The target was a bacterial YCII-related domain-containing protein, possibly a single domain of it. The site combined a helical stretch, nonpolar at one end and charged at the other, with neighbouring strands and loops.

Target sequence: MRVMVLVKATTESEAESAPPEWTAEMMQAMGRFNDDLREAGILLAAEGLQPSRHGKRVAFDGADRTVIDGPFAQTSELVAGYWLWEVRDMDEAVAWVKRCPNPMPVPSEIEIRPLYERRASD

Starting binder, a 90-residue minibinder: SGINPIALMMLPDTLKELGGKSLEELRELLPDISIEEARVMIEAARGRAEEAAAGSSPKARRDARSFRRAARLFERLLARLEREEARRRR

Predicted starting complex, target first:
């Protein structure tokens, strides 16, 4: 099954620059974790996102289309980065996320969301 | 505006790939990188190189070389940023 693994944003990831608590050790630990994911054959995609101030939303209402510029409220509902994984089940996904170093210099959350199953006819 | 280094941590091969770029290309990708951020990138790339060099496989050796190249590129960037900062303080 495929899952989206969503690194939830924080005040720190929404900022213009790294906070002082961001360290080379954090980058090294994340690099090792991503290598482990690749070696296990579960890593399909990984991307970091820019802060939401660079984002746009398009609101749909009947025939109306309204462009809303970021930043957006509800920081913990925003996404700072993501993975796409191929795992056996949600229990495996949770087990891998528990091994992840905290990607933030503060307490944070990673959300796991399964994709709808695609028909494998290719 | 500057690139948030937390976002860079999500990119599993970024340090190796950046090491293959010219300084001019790196400046275009990271136009607002701070001196402190450049130092973190150097330290991270050196640490990844040391970890890879501890391995014995051909992949480990290739990775170590790629991370060393990235470290040297960010050292050049840091030197450039420090010269620019010194001129601004005059």
């Amino acid at each position: 099954m495929r899952v989206m693994v969503l690194v939830k944003a924080t005040t720190e990831s929404e900022a213009e620059s790294a906070p002082p608590e961001w360290t080379a050790e954090m980058m090294q630990a994340m690099g090792r974790f991503n290598d482990d994911l690749r070696e296990a054959g579960i890593l399909l995609a990984a991307e970091g996102l820019q802060p939401s101030r660079h984002g746009k939303r398009v609101a749909f209402d009947g025939a109306d289309r309204t462009v809303i510029d970021g930043p957006f409220a509800q920081t913990s509902e925003l996404v700072a980065g993501y993975w796409l994984w191929e795992v056996r089940d949600m229990d495996e996904a949770v087990a891998w996320v528990k091994r992840c170093p905290n990607p933030m210099p503060v307490p944070s959350e990673i959300e796991i969301r399964p994709l709808y199953e695609r028909r494998a006819s290719d | 505006s500057g690139i948030n280094p937390i976002a860079l941590m999500m990119l599993p091969d970024t340090l190796k790939e950046l090491g293959g770029k010219s300084l001019e290309e790196l400046r275009e990708l990271l136009p607002d990188i701070s001196i402190e951020e450049a130092r973190v990138m150097i330290e991270a790339a050196r640490g990844r190189a040391e970890e890879a060099a501890a391995g014995s496989s051909p992949k480990a050796r290739r990775d170590a070389r790629s991370f060393r190249r990235a470290a040297r590129l960010f050292e050049r960037l840091l030197a450039r940023l420090e010269r620019e900062e010194a001129r601004r303080r005059r």

The binder's first helix and the following loop lay against a largely hydrophobic patch that included target W22, M27, M30, Y82, W83 and P103. Its fourth helix ran along the target from A24 to D35. All structures and outcomes here were computed by a structure prediction model, with nothing measured in a lab.

## Mutant 1: E51L

E51L lowered the predicted affinity. In the binder's fourth helix, E51 had formed a salt bridge with target R32. Leucine cannot pair with that positive charge, which may explain the drop, although the mutant's placement was too uncertain to read new contacts from. The starting design remained the running best.

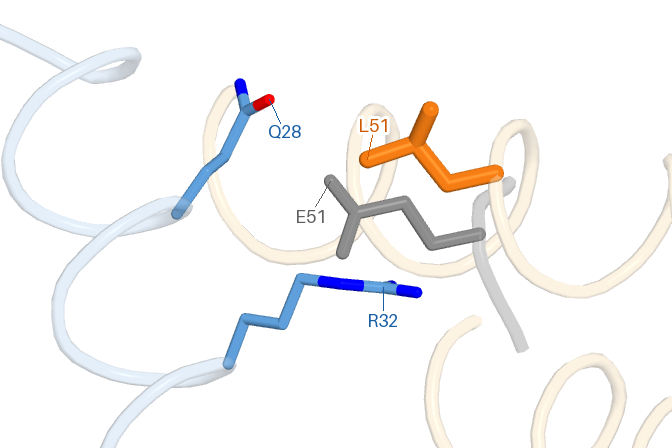
The E51L substitution near target Q28 and R32, with the old side chain gray, the new one orange and target residues blue. Dashes in these pictures mark polar contacts in a single prediction; only those that persist from model to model count as bonds in the text.

## Mutant 2: G2E

With G2E, predicted affinity was about the same. The glycine in the binder's N-terminal loop had only grazed target E16, and glutamate made similarly faint contact with target E16 and S17. The position seemed too peripheral to matter much, and the substitution was not kept.

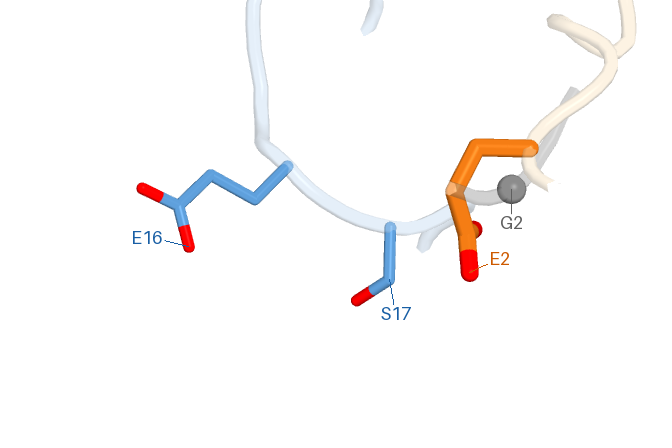
G2E beside target E16 and S17.

## Mutant 3: P12G

P12G left the predicted affinity essentially unchanged. In the loop after the binder's first helix, proline had rested against target N34, L43 and A46, whereas glycine just brushed target R38. Either the proline ring contributed little, or new contacts from binder I6 and M10 made up for it. The running best kept proline.

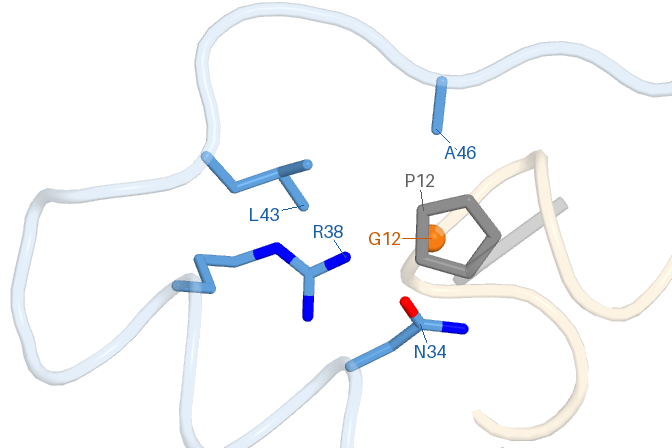
P12G with target N34, R38, L43 and A46.

## Mutant 4: A44Y

Predicted affinity was higher with A44Y. Alanine in the binder's fourth helix had touched target A24 and M27, and tyrosine kept these while reaching target Q28. The ring plausibly covered more of the target helix, though other contacts also moved, with binder L8 meeting target M27 and binder M41 leaving it. This mutant became the running best.

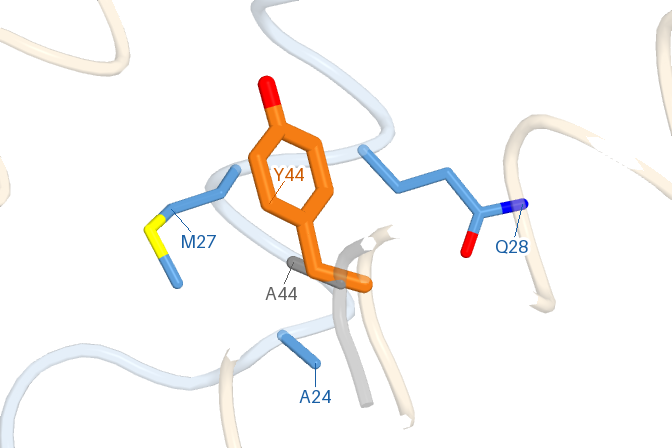
A44Y with target A24, M27 and Q28.

## Mutant 5: M9H

M9H made the predicted affinity much lower. From the binder's first helix, M9 had reached among target W22, M27, M30 and P103. Histidine kept the backbone hydrogen bond to target N34 and added one to the backbone of target M27, but lost W22 and P103. A polar ring probably filled this greasy pocket less well than flexible methionine, and the extra bond did not compensate.

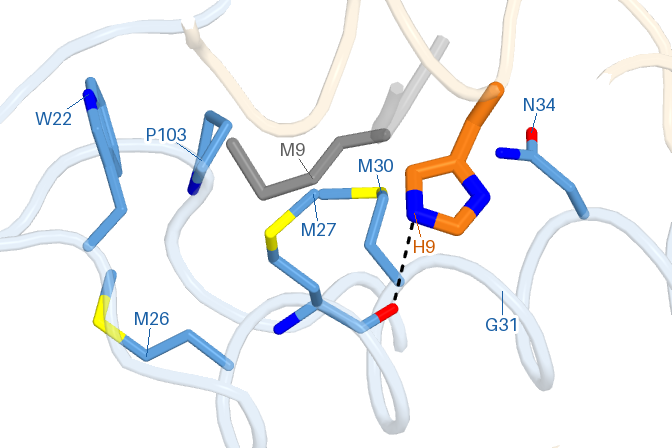
M9H among target W22, M26, M27, M30, G31, N34 and P103.

## Mutant 6: K59N

Under K59N, predicted affinity fell. Neither lysine nor asparagine at this position in the binder's fifth helix held a steady contact with the target, so the contacts did not explain the result. Losing a positive charge in the vicinity of target E39 was one possible cause.

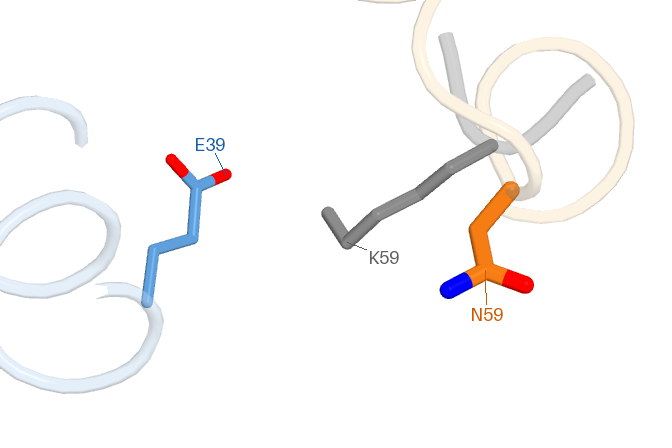
K59N and target E39.

## Mutant 7: P5F

P5F raised the predicted affinity. At the start of the binder's first helix, proline had contacted only target W22 in the running best. Phenylalanine touched target P19 and M27 as well. A broad aromatic ring suits tryptophan, proline and methionine neighbours, and it likely buried more nonpolar surface. The running best now carried P5F and A44Y.

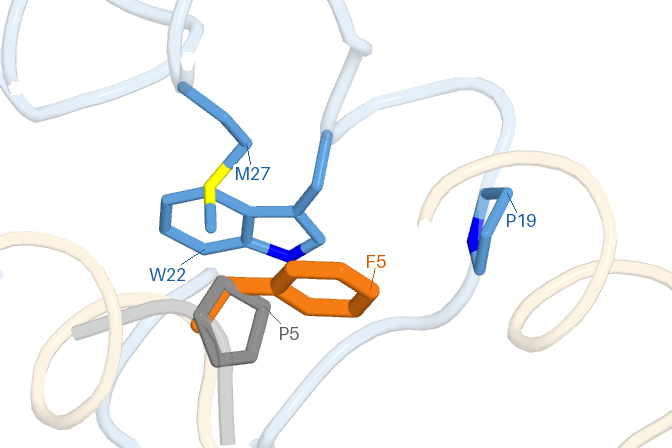
P5F with target P19, W22 and M27.

## Mutant 8: A7M and M9R

Together, A7M and M9R gave a far lower predicted affinity. Both sat in the binder's first helix, where A7 had skimmed target G48 and M9 had filled the hydrophobic pocket. No reliable binding arrangement emerged for the mutant. Burying arginine's charge would be costly, and methionine might have crowded position 7, but the two effects could not be separated.

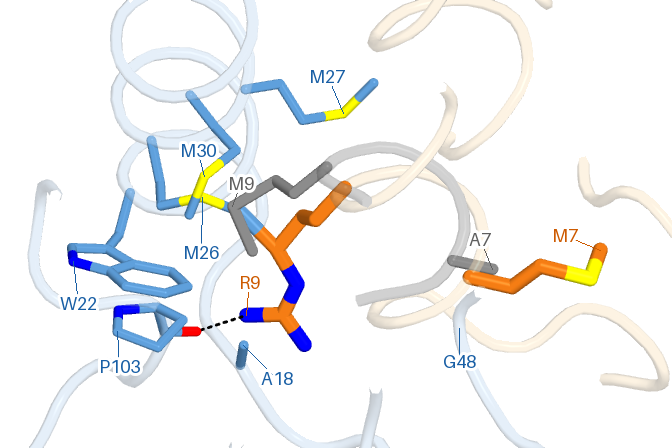
A7M and M9R with target A18, W22, M26, M27, M30, G48 and P103.

## Mutant 9: M9G and D13I

Predicted affinity dropped sharply with M9G and D13I. Glycine removed the side chain that had nestled among target W22, M26, M27, M30 and P103. In the binder's adjoining loop, isoleucine removed the charge that had paired D13 with target R38. The model could not place this mutant with confidence, and either loss could have been responsible.

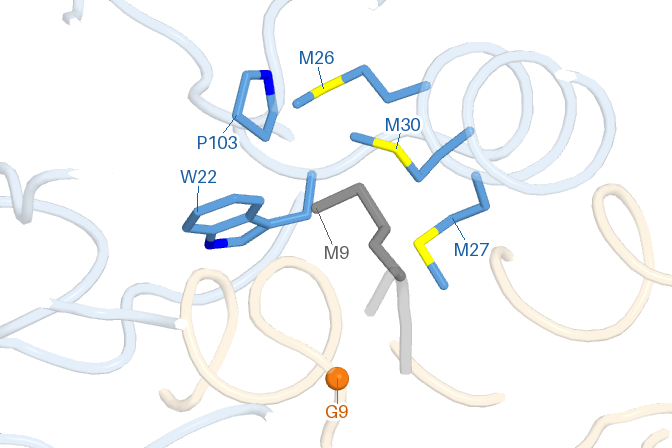
M9G, laid onto the earlier design's pose, with target W22, M26, M27, M30 and P103.

## Mutant 10: A7H

A7H resulted in a much lower predicted affinity. Like alanine, histidine made only glancing contact with target G48, and elsewhere binder V40 lost target P19. These small differences hardly accounted for the size of the drop. Perhaps a bulky residue fitted poorly where the binder's first helix approached the target strand.

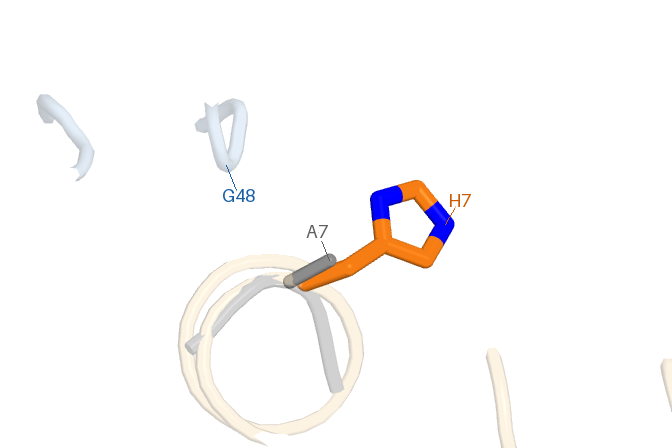
A7H next to target G48.

## Mutant 11: F5L

With F5L, predicted affinity was far lower. Leucine in the binder's first helix still met target W22 and M27 but no longer reached target P19, which also lost its contact with binder E36. Since phenylalanine had also outperformed proline, the ring's size and flat shape seemed to matter beyond simple hydrophobicity. F5 stayed.

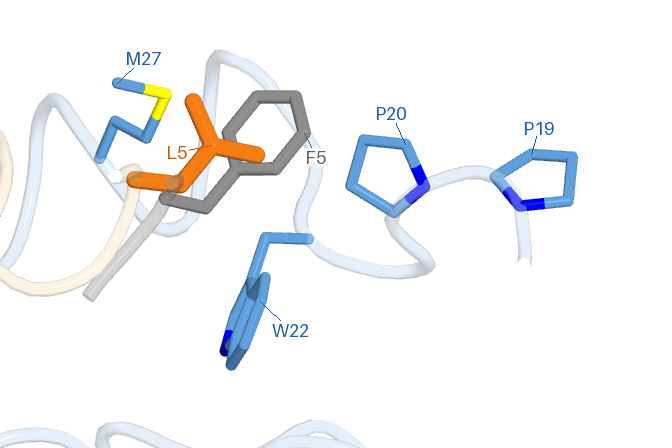
F5L with target P19, P20, W22 and M27.

## Mutant 12: G47A

G47A brought the predicted affinity down. Glycine in the binder's fourth helix had been in slight contact with target Q28, and alanine pressed against it more fully. Alanine usually stabilizes a helix better, but here even a methyl group may have kept the two helices from settling closely together.

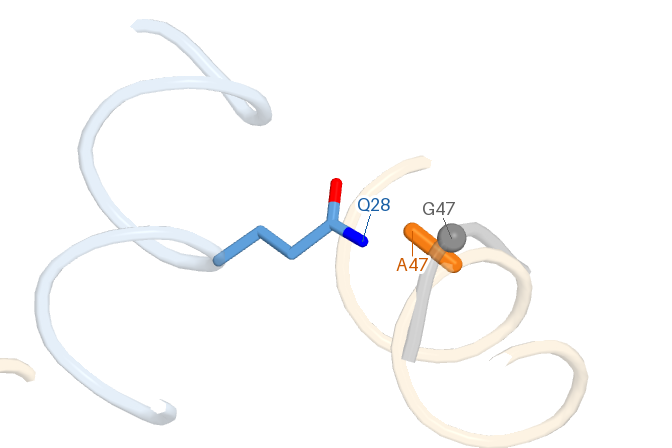
G47A against target Q28.

## Mutant 13: T14S and Y44A

Combining T14S with Y44A gave a higher predicted affinity. In the binder's loop, T14 had lacked a steady target contact, whereas serine hydrogen-bonded to target D35 and lay against target R38. The backbones of binder L11 and P12 also gained hydrogen bonds to R38. In the fourth helix, the restored alanine touched target A24, M27 and Q28, just as tyrosine had.

A better-seated loop was a plausible explanation, but neither substitution was tested alone in this background. The result did show that tyrosine's earlier benefit had not made it indispensable. This mutant became the running best, differing from the start by P5F and T14S.

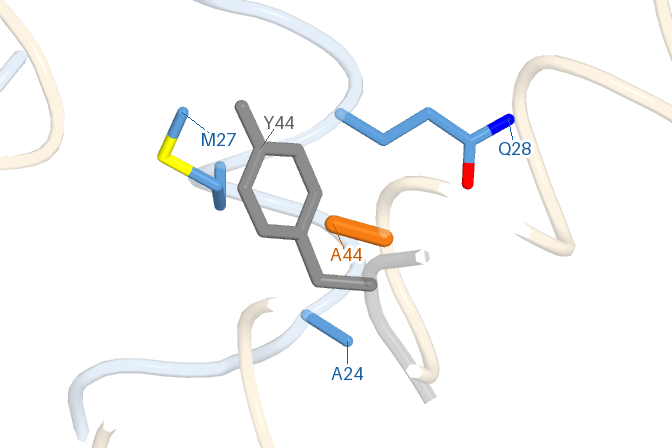
Y44A with target A24, M27 and Q28.

## Mutant 14: L8F and E37L

The pair L8F and E37L cut the predicted affinity substantially. L8 in the binder's first helix had touched target W22, and E37 in the fourth had touched target A18 and W22. Phenylalanine contacted target M27 instead, and the new leucine only grazed that methionine. Both positions thus let go of W22, a possible cause of the drop, though their separate shares were unknown.

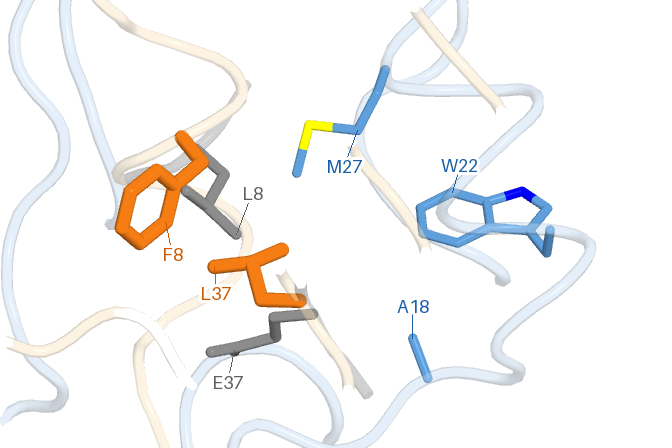
L8F and E37L with target A18, W22 and M27.

## Mutant 15: P12L and E43S

Predicted affinity was much lower for P12L with E43S. Binder P12 had made a backbone hydrogen bond to target R38, while leucine sat against target M27 and M30. In the fourth helix, serine retained only a trace of E43's contact with target A24. The binder shifted on the target, separating binder I6 from target M104 and binder M9 from target W22. This mutant alone could not show which substitution was responsible.

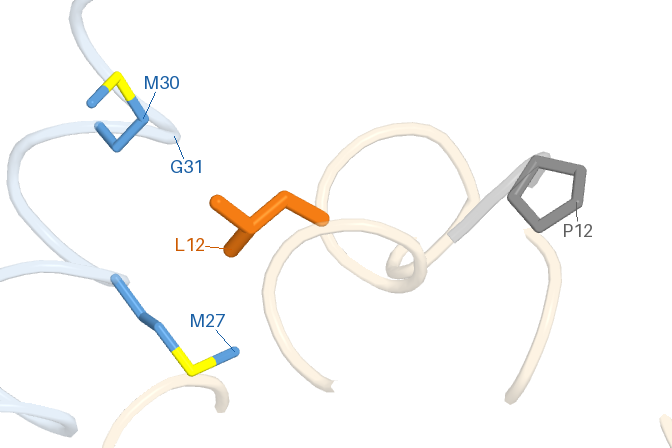
P12L, with the old binder laid onto the new pose, near target M27, M30 and G31.

## Mutant 16: K16Q

K16Q led to a large fall in predicted affinity. From the binder's second helix, lysine had formed a salt bridge with target E39, whereas neutral glutamine only brushed target D35. The hydrogen bonds from binder L11 to target R38 and from binder S14 to target D35 disappeared too. The charge pair therefore seemed to help hold the neighbouring loop in place.

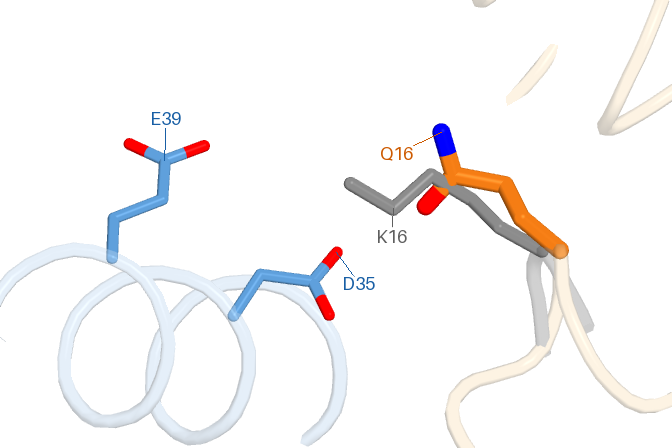
K16Q with target D35 and E39.

## Mutant 17: E51P

For E51P, predicted affinity came out far lower. The salt bridge to target R32 vanished, and proline made no lasting target contact. Binder A44 and G47 also lost their contacts with target Q28. As with leucine, the missing charge was a likely cause, and proline may additionally have distorted the binder's fourth helix.

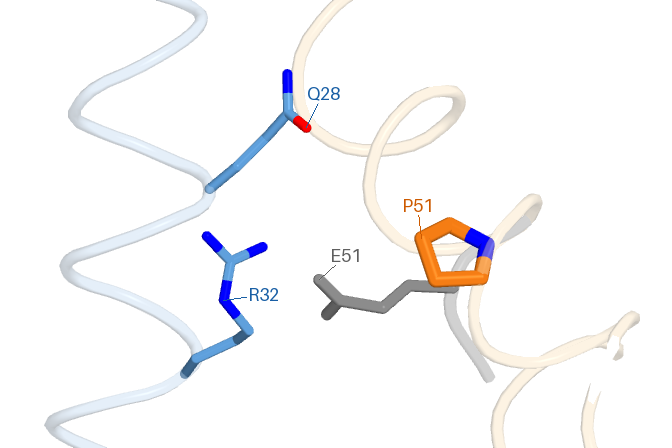
E51P near target Q28 and R32.

## Mutant 18: E37Y

E37Y reduced the predicted affinity. Glutamate in the binder's fourth helix had lain against target A18 and W22, but tyrosine contacted target T23 instead. Binder N4 also lost its hydrogen bond to the backbone of target S13. Like leucine earlier, tyrosine failed to keep glutamate's contacts, suggesting that added hydrophobicity did not suit this spot.

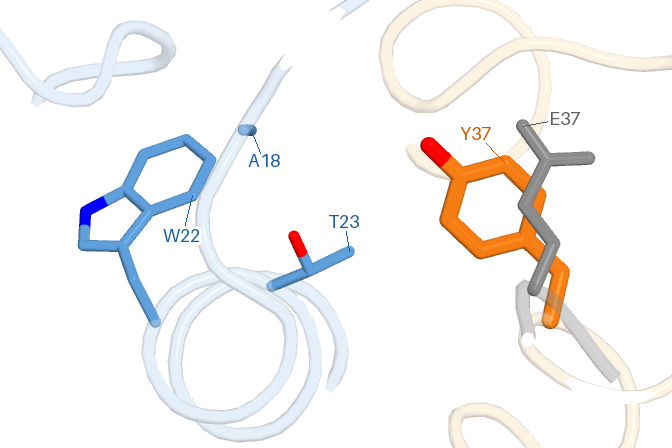
E37Y with target A18, W22 and T23.

## Mutant 19: P12L

On its own, P12L made the predicted affinity much lower. Leucine again traded the binder loop's backbone hydrogen bond to target R38 for contact with target M27. Binder M9 lost both target W22 and its hydrogen bond to target N34. A large drop therefore did not require E43S. Because glycine had been tolerated, albeit in the starting design, leucine's bulk seemed a likelier problem than the loss of proline.

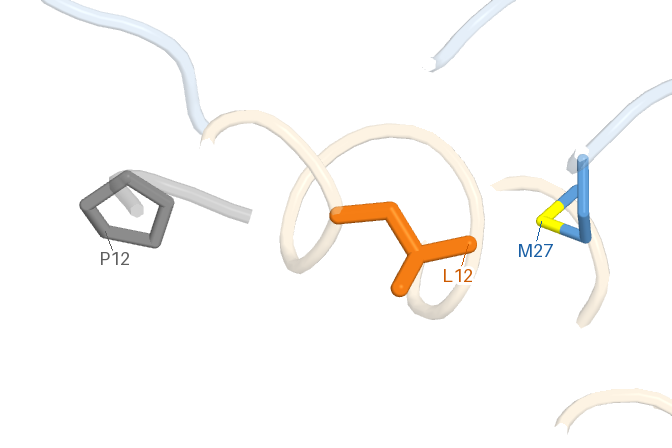
P12L, with the old binder laid onto the new pose, near target M27.

## The overall best design

The best design was mutant 13, carrying P5F and T14S, with position 44 back at alanine. Its predicted affinity was far higher than that of the start, and its interface was modelled with confidence.

Final sequence: SGINFIALMMLPDSLKELGGKSLEELRELLPDISIEEARVMIEAARGRAEEAAAGSSPKARRDARSFRRAARLFERLLARLEREEARRRR

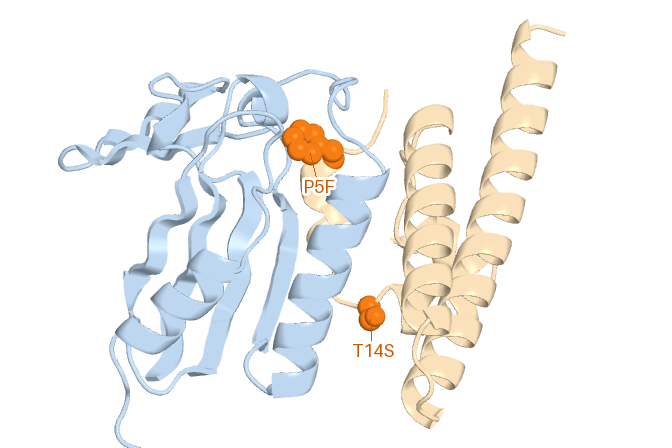
The whole final complex, with the target pale blue, the binder pale orange and the side chains that differ from the start as orange spheres.

## What this target wants from a binder

The predictions favored a hydrophobic anchor from the binder's first helix. Position 5 did best as aromatic phenylalanine, which in the final model contacted target P19, W22, M104 and P105, among others. Position 9 did best as flexible, nonpolar methionine among target W22, M27, M30 and P103. Binder I6, L8 and M10 extended this patch, though none was tested alone.

Around that anchor, the predictions favored complementary charges: glutamate at binder position 51 for target R32, and lysine at 16 for target E39. Binder K59 also paired with E39 in the final model, and binder R48, never varied, paired with target D35. In the best design, the binder's loop hydrogen-bonded to target R38 through the backbone at 11 and 12, and to target D35 through serine at 14.

The predictions also favored keeping binder A7, P12 and G47 compact and retaining E37, while position 44 accommodated either alanine or tyrosine. They argued against a smaller residue at 5, a polar one at 9, bulk at 7 or 12, proline at 51, and removing the charges at 16, 51 or 59.